Biochemist: What is the starting design, and how does it sit on its target?

Structural biologist: It is a nanobody against a PaaI family thioesterase from Pseudomonadota. The structures and binding effects are all computed from modelled interfaces, with nothing measured.

Biochemist: Here are the sequences, numbered straight along each chain rather than by an antibody scheme.

Target: MTPALAQAFLSENFAPWVLALNPTVTEIGERGTTLSIPITPELNRTGGIVSGQAITALADTAMVLACGGHLGAMTPVGTVTLDTQFLRPASGDGLRAVAEVTRAGRSMIFARCTVIAEPRGTPVAMATATFAR

Nanobody: QVQLVESGGGLVQAGGSLRLSCAASGFTFSKNNMRWYRQAPGKEREWVAAILFNGGATYYADSVKGRFTISRDNAKNTVYLQMNSLKPEDTAVYYCNVLLVEPGGTAYNYWGQGTQVTVSA

In silico complex, binder last:
Amino acid sequence: MTPALAQAFLSENFAPWVLALNPTVTEIGERGTTLSIPITPELNRTGGIVSGQAITALADTAMVLACGGHLGAMTPVGTVTLDTQFLRPASGDGLRAVAEVTRAGRSMIFARCTVIAEPRGTPVAMATATFAR
Amino acid sequence: QVQLVESGGGLVQAGGSLRLSCAASGFTFSKNNMRWYRQAPGKEREWVAAILFNGGATYYADSVKGRFTISRDNAKNTVYLQMNSLKPEDTAVYYCNVLLVEPGGTAYNYWGQGTQVTVSA
């Protein structure tokens, strides 16, 4: 699994509003997946910080890709649970979501994601999810 | 083990220049963003500059923009900070930084020992 293949999968299989985040797959493999988006004014809420909805959409997308990276092939999965903890206000030029699979069972995959605001390198959110296979 | 070793600090007169270096080891340097921070006596550590691993985009705090330049050499696992037009308010210990997300999701900031920059009036 390569970033280019994961990027193509993302472009072909995700809703247009998710793609409007301009996500880039910068790393994907068995150990983890990194997905980045620029911070643009459209993602901000009042006060000039990135909305929780944008952060959550990024984290969910990153964890879906991490399932494919872990399994060595992109497969359809459905989100069953998604829990996001917002640690600090998010601001900067971009967000980097670092996702990994914690356990892949026969019917369920468990994943986590850490979201970093760049360029300062600030952890701004943590998420966990379960996916049905 | 992650190691960051800064060098190149010293005493310089206002208006002068210095070039700092940070030798990195213990992680995949070419896949990680690198940063410089500084800490003046009695003040909190503040962000100075960053350079991204992909594409090499650079970012600067407003207080140093136009005077400082961050760069990297992936073949040498080294990040640099060229400091021009130095002012007394640039006096600080300068730290190299990398943030790594470890297996299990915990994000850790790693710091070097720092190198002292002193700018005399």

Structural biologist: The nanobody lies across several target strands and the loop carrying P119 and R120. Its N33 and R35, in CDR1, engage the target's E118, while framework residues Y37 and W47 and CDR2 residues A50 and Y59 gather around that loop. CDR3 covers the target's V98, T114, I116 and P123, and reaches E100 and R112 with its backbone.

Biochemist: The first variant has Y59→W and V101→Y. The binder's Y59 rests on the target's D93 and P119, and V101, in CDR3, on V98 and T114. What happens?

Structural biologist: Predicted affinity falls sharply, and the nanobody has no reliable placement. Both side chains grow, so crowding is plausible at either site.

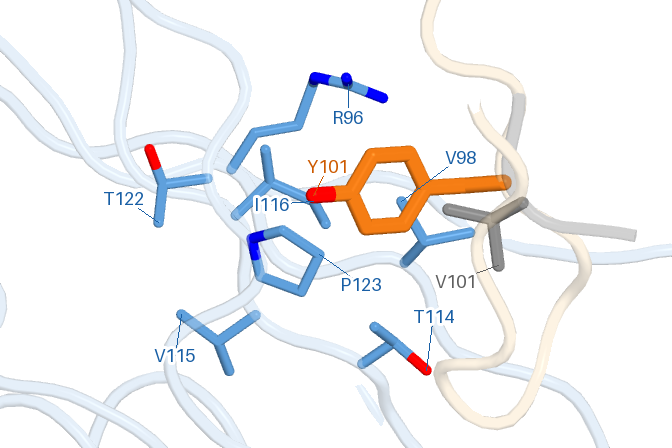
V101→Y near target V98, T114 and I116, overlaid on the earlier pose, with the old side chain gray, the new one orange and target residues blue. Throughout, dashed lines are the polar contacts of just the one model drawn; some don't hold up in repeat predictions, and the text doesn't count them.

Biochemist: What about R35→D with Y59→H? Besides the Y59 contacts, this involves R35, which forms a salt bridge with E118, hydrogen-bonds to the backbone of P119 and R120, and lies against R120, close to the target's like-charged R96.

Structural biologist: The pair is predicted to impair binding severely, leaving the pose uncertain. Aspartate would be short and would face E118 with the same charge, probably outweighing any relief near R96. The histidine may contribute too.

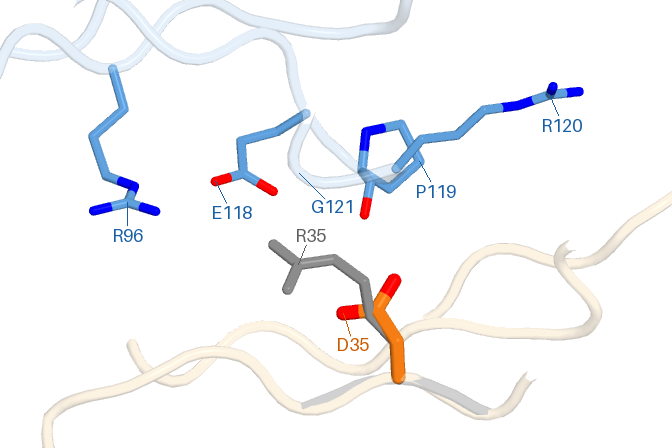
R35→D, overlaid on the earlier pose, with target R96, E118, P119 and R120.

Biochemist: Take V101→A and G104→N, both in CDR3. The valine covers V98 and T114, and the glycine backbone hydrogen-bonds to the target's E100 and R112.

Structural biologist: This is computed to be highly unfavorable, with no dependable complex. Alanine offers less hydrophobic surface, and asparagine may disturb a turn suited to glycine.

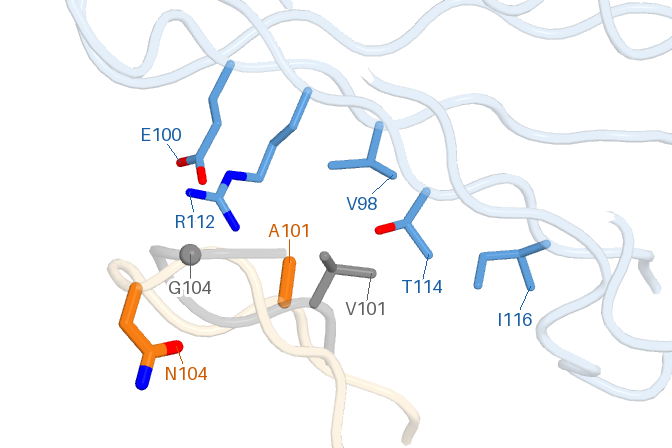
V101→A and G104→N, overlaid on the earlier pose, with target V98, E100, R112 and T114.

Biochemist: And F53→P with G105→S? F53, in CDR2, grazes the target's T26, while the backbone of G105, in CDR3, hydrogen-bonds to E100 and T114.

Structural biologist: Together they are expected to reduce affinity greatly. No convincing pose emerges. Proline restricts the backbone and serine loses glycine's freedom, so either loop could be distorted.

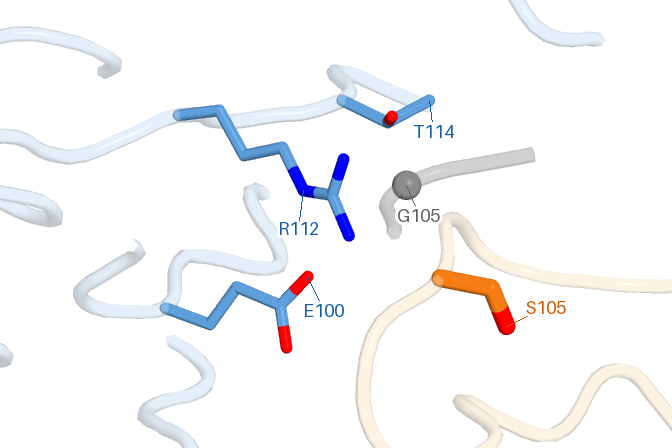
G105→S with target E100, R112 and T114.

Biochemist: Next come R35→P and L99→E. The arginine holds E118 and the neighboring loop, and L99, in CDR3, sits against the target's I116 and P123.

Structural biologist: Predicted affinity drops steeply, and the binding mode is unresolved. Proline cannot replace the salt bridge, and glutamate would put a charge against nonpolar side chains.

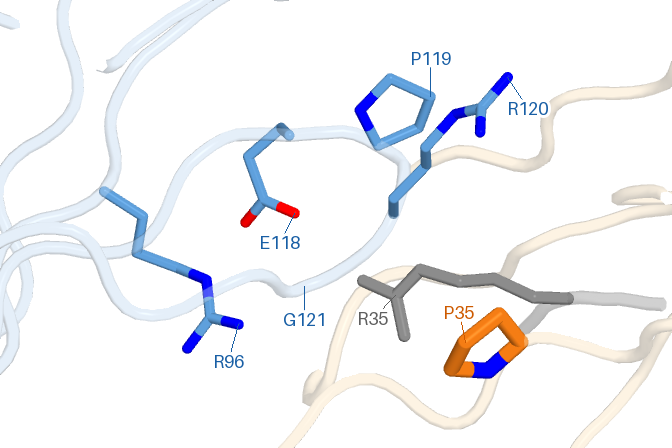
R35→P with target R96, E118, P119 and R120.

Biochemist: How do Y59→K and L99→Y fare? The old residues touch D93 and P119, and I116 and P123, respectively.

Structural biologist: They are predicted to impair binding badly, with no trustworthy placement. Lysine might pair with D93, but it lacks a flat ring to lay on P119, and tyrosine may be too bulky for the leucine's place.

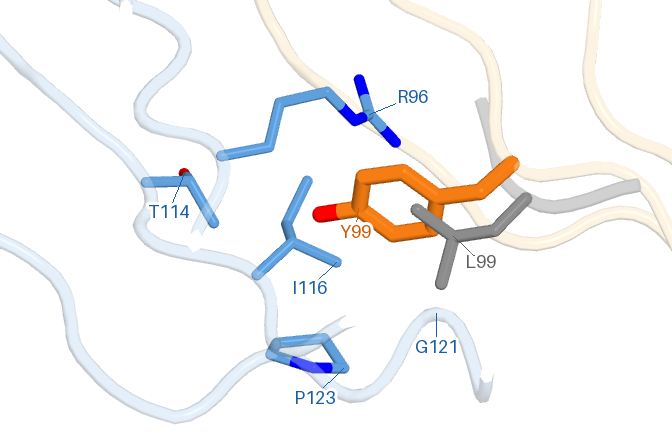
L99→Y with target T114, I116, G121 and P123.

Biochemist: Consider F53→V and N109→D. F53 only brushes T26, and N109, in CDR3, only brushes the target's G121.

Structural biologist: This variant is computed to be favorable and becomes the running best. Neither new residue keeps a steady contact. The binder's N54 settles against T26, while hydrogen bonds from R35 to the R120 backbone and from G105 to E100 disappear. These shifts don't clearly explain the gain.

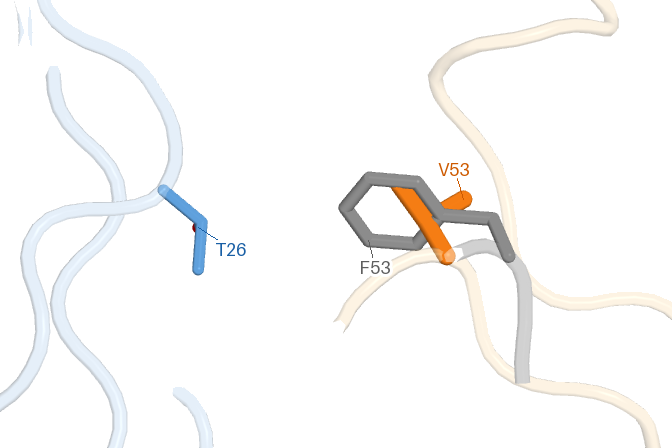
F53→V with target T26.

Biochemist: On that background, what do R35→N and V101→Y do? R35 still pairs with E118 and contacts P119 and R120, and V101 now touches I116 as well as V98 and T114.

Structural biologist: They are expected to reduce affinity substantially, and the pose is poorly defined. Asparagine lacks arginine's charge and reach. Tyrosine at 101 has now featured in two such losses, though never alone.

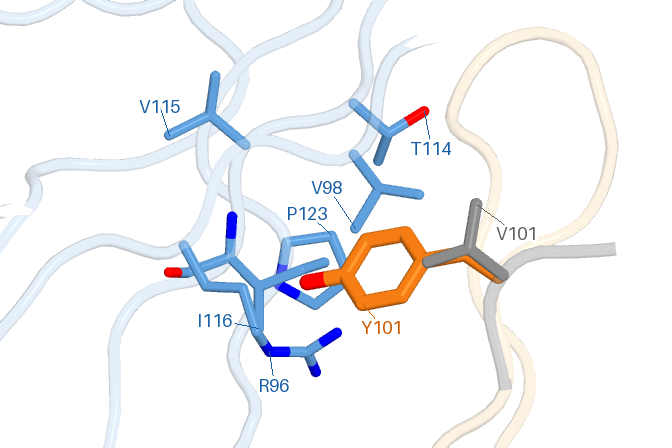
V101→Y, overlaid on the earlier pose, with target V98, T114, I116 and P123.

Biochemist: Then N33→Y with A50→F? The binder's N33 hydrogen-bonds to E118, and A50 lies against P119.

Structural biologist: The combination is computed to be strongly unfavorable, and the nanobody finds no clear position. Aromatic rings probably overfill the space that these small residues occupy around E118 and P119.

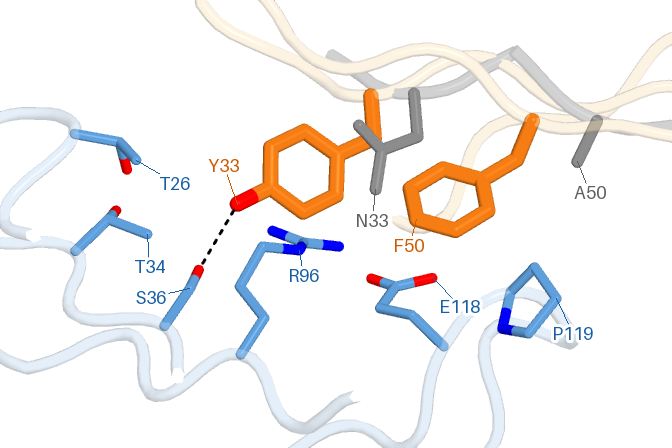
N33→Y and A50→F with target R96, E118 and P119.

Biochemist: What of L52→M and Y108→K? L52, in CDR2, makes glancing contact with E118, and Y108, in CDR3, has no consistent target partner.

Structural biologist: Predicted affinity rises, and both mutations join the running best. M52 rests against P119, while K108 makes no lasting contact. Methionine's flexible, unbranched chain may fit the proline ring better, although the lysine could help indirectly.

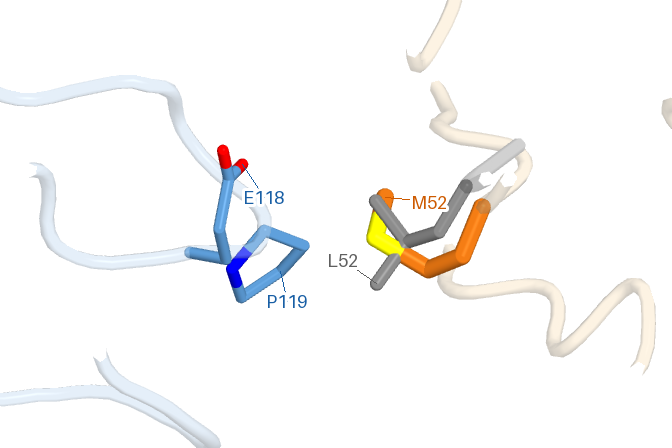
L52→M with target E118 and P119.

Biochemist: Now L99→A with G105→S. In the running best, L99 leans on I116 and the G105 backbone hydrogen-bonds to T114.

Structural biologist: A large fall in affinity is predicted, with no credible arrangement of the complex. Alanine probably leaves I116 poorly covered, and serine may again disturb the CDR3 turn.

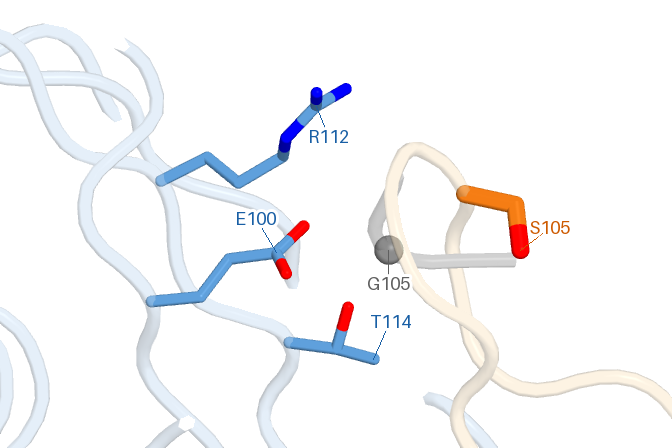
G105→S with target E100, R112 and T114.

Biochemist: How about E102→G and G104→Q, in CDR3? E102 has no stable target contact, and the G104 backbone bonds to E100 and R112.

Structural biologist: These are predicted to impair binding, though a pose survives. Q104 keeps the backbone bond to R112 but loses the one to E100, which G102 only skims. The binder's V101 leaves I116, and L99 picks up G121. The loop seems to shift, consistent with a preference for glycine at 104, though either mutation could cause that.

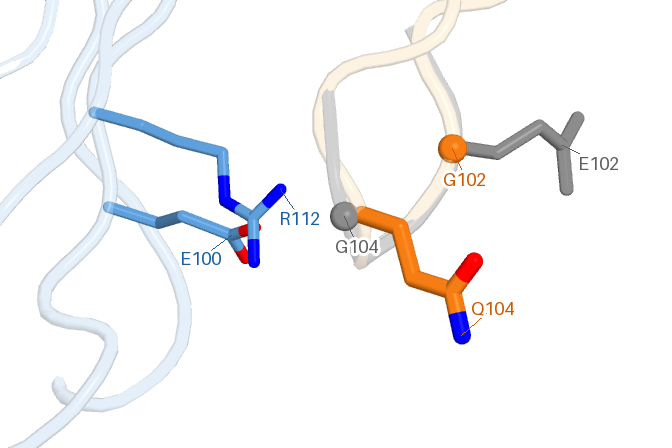
G104→Q and E102→G with target E100 and R112.

Biochemist: And Y59→F with G105→A? The tyrosine lies on D93 and P119, and the glycine bonds to T114.

Structural biologist: The variant is expected to reduce affinity. F59 keeps the tyrosine's partners. A105 makes backbone hydrogen bonds to E100 and T114 and touches the target's R112 and C113, while L99 gains G121. However, V101 loses T114 and I116. The added methyl may displace CDR3, so that new contacts cost more useful ones, but the missing hydroxyl at 59 could also matter.

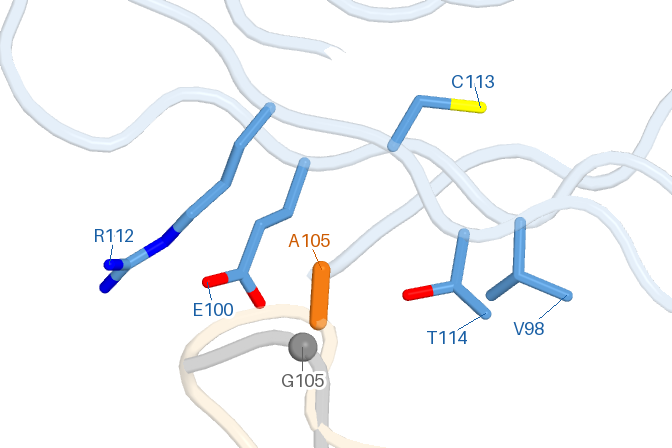
G105→A with target E100, R112, C113 and T114.

Biochemist: Suppose CDR1 gets N33→K and R35→P. Both old residues engage E118, and R35 also holds P119 and R120.

Structural biologist: That is computed to be very unfavorable, and the placement becomes doubtful. Lysine supplies a positive charge nearby, but apparently cannot make up for the lost arginine and asparagine. Proline may also disrupt the strand it occupies.

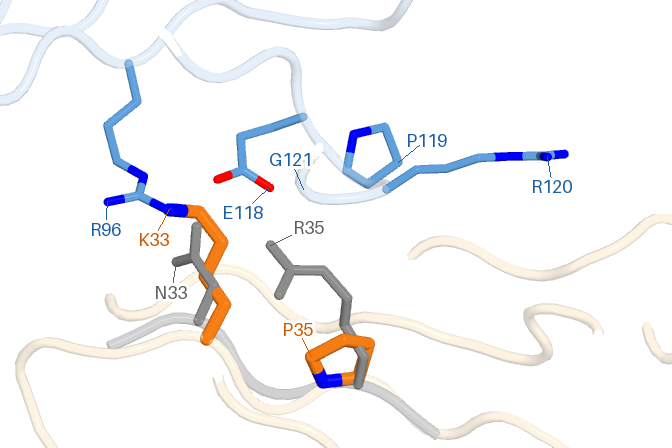
R35→P and N33→K, overlaid on the earlier pose, with target R96, E118, P119 and R120.

Biochemist: What follows from V101→P and P103→L, in CDR3? V101 covers V98, T114 and I116, and P103 lightly touches E100.

Structural biologist: Predicted affinity plunges, without a well-defined pose. Moving the proline changes where the backbone is constrained, which probably reshapes the loop that presents G104 and G105 to the target.

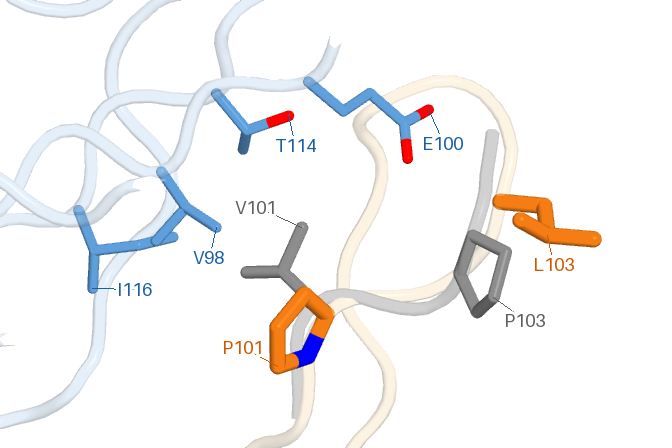
V101→P and P103→L, overlaid on the earlier pose, with target V98, E100, T114 and I116.

Biochemist: And N32→E with N54→V? N32, in CDR1, has no persistent contact, and N54, in CDR2, now just grazes T26.

Structural biologist: The pair is predicted to improve binding and is carried forward. V54 sits against the target's T24, and E32 comes marginally into contact with R96. The binder's K31 also gains the target's E27, and M52 gains E118. Valine may suit the threonine's methyl group, and glutamate may offset the charge of R96, but their contributions can't be separated.

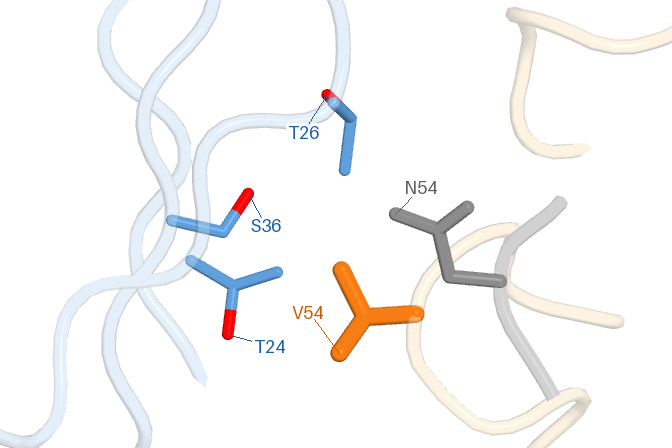
N54→V with target T24, T26 and S36.

Biochemist: Which design comes out best overall?

Structural biologist: That one, carrying N32→E, L52→M, F53→V, N54→V, Y108→K and N109→D. Its predicted binding is far better than the starting design's, and its interface is modelled with confidence, including a salt bridge from K31 to E27 and contact between V53 and T26.

Its sequence is: QVQLVESGGGLVQAGGSLRLSCAASGFTFSKENMRWYRQAPGKEREWVAAIMVVGGATYYADSVKGRFTISRDNAKNTVYLQMNSLKPEDTAVYYCNVLLVEPGGTAKDYWGQGTQVTVSA

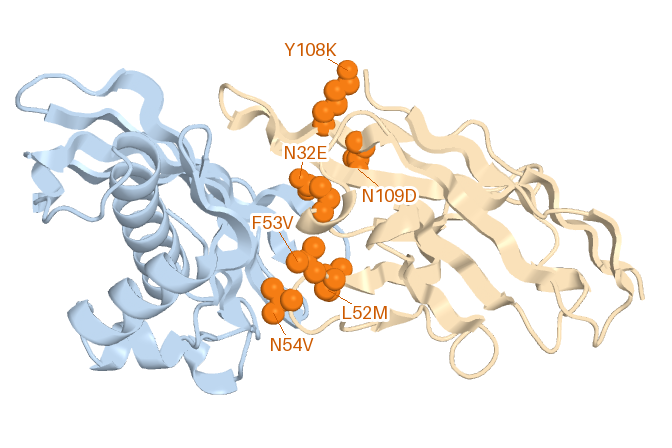
The whole final complex, with the target pale blue, the binder pale orange and the side chains that differ from the start as orange spheres.

Biochemist: So what does this target want from a binder?

Structural biologist: The predictions favor keeping the core and adjusting the rim. The target's E118 suits a long, positive R35 alongside a small, polar N33. Its P119 and R120 loop suits aromatic Y37, W47 and Y59, with a small residue at 50. Its V98, T114 and I116 patch suits medium-sized aliphatic side chains, L99 and V101, while glycines at 104 and 105 bring backbone hydrogen bonds to E100, R112 and T114.

At the rim, they favor methionine at 52 against E118 and P119, valines at 53 and 54 against T26 and T24, and K31 opposite E27. The charges at 32, 108 and 109 accompany predicted gains without a clear role. Avoid replacing R35 or Y59, crowding 33 and 50, resizing 99 or 101, adding prolines at the interface, or giving those two glycines side chains. Because every variant combines mutations, each single-position preference remains an inference.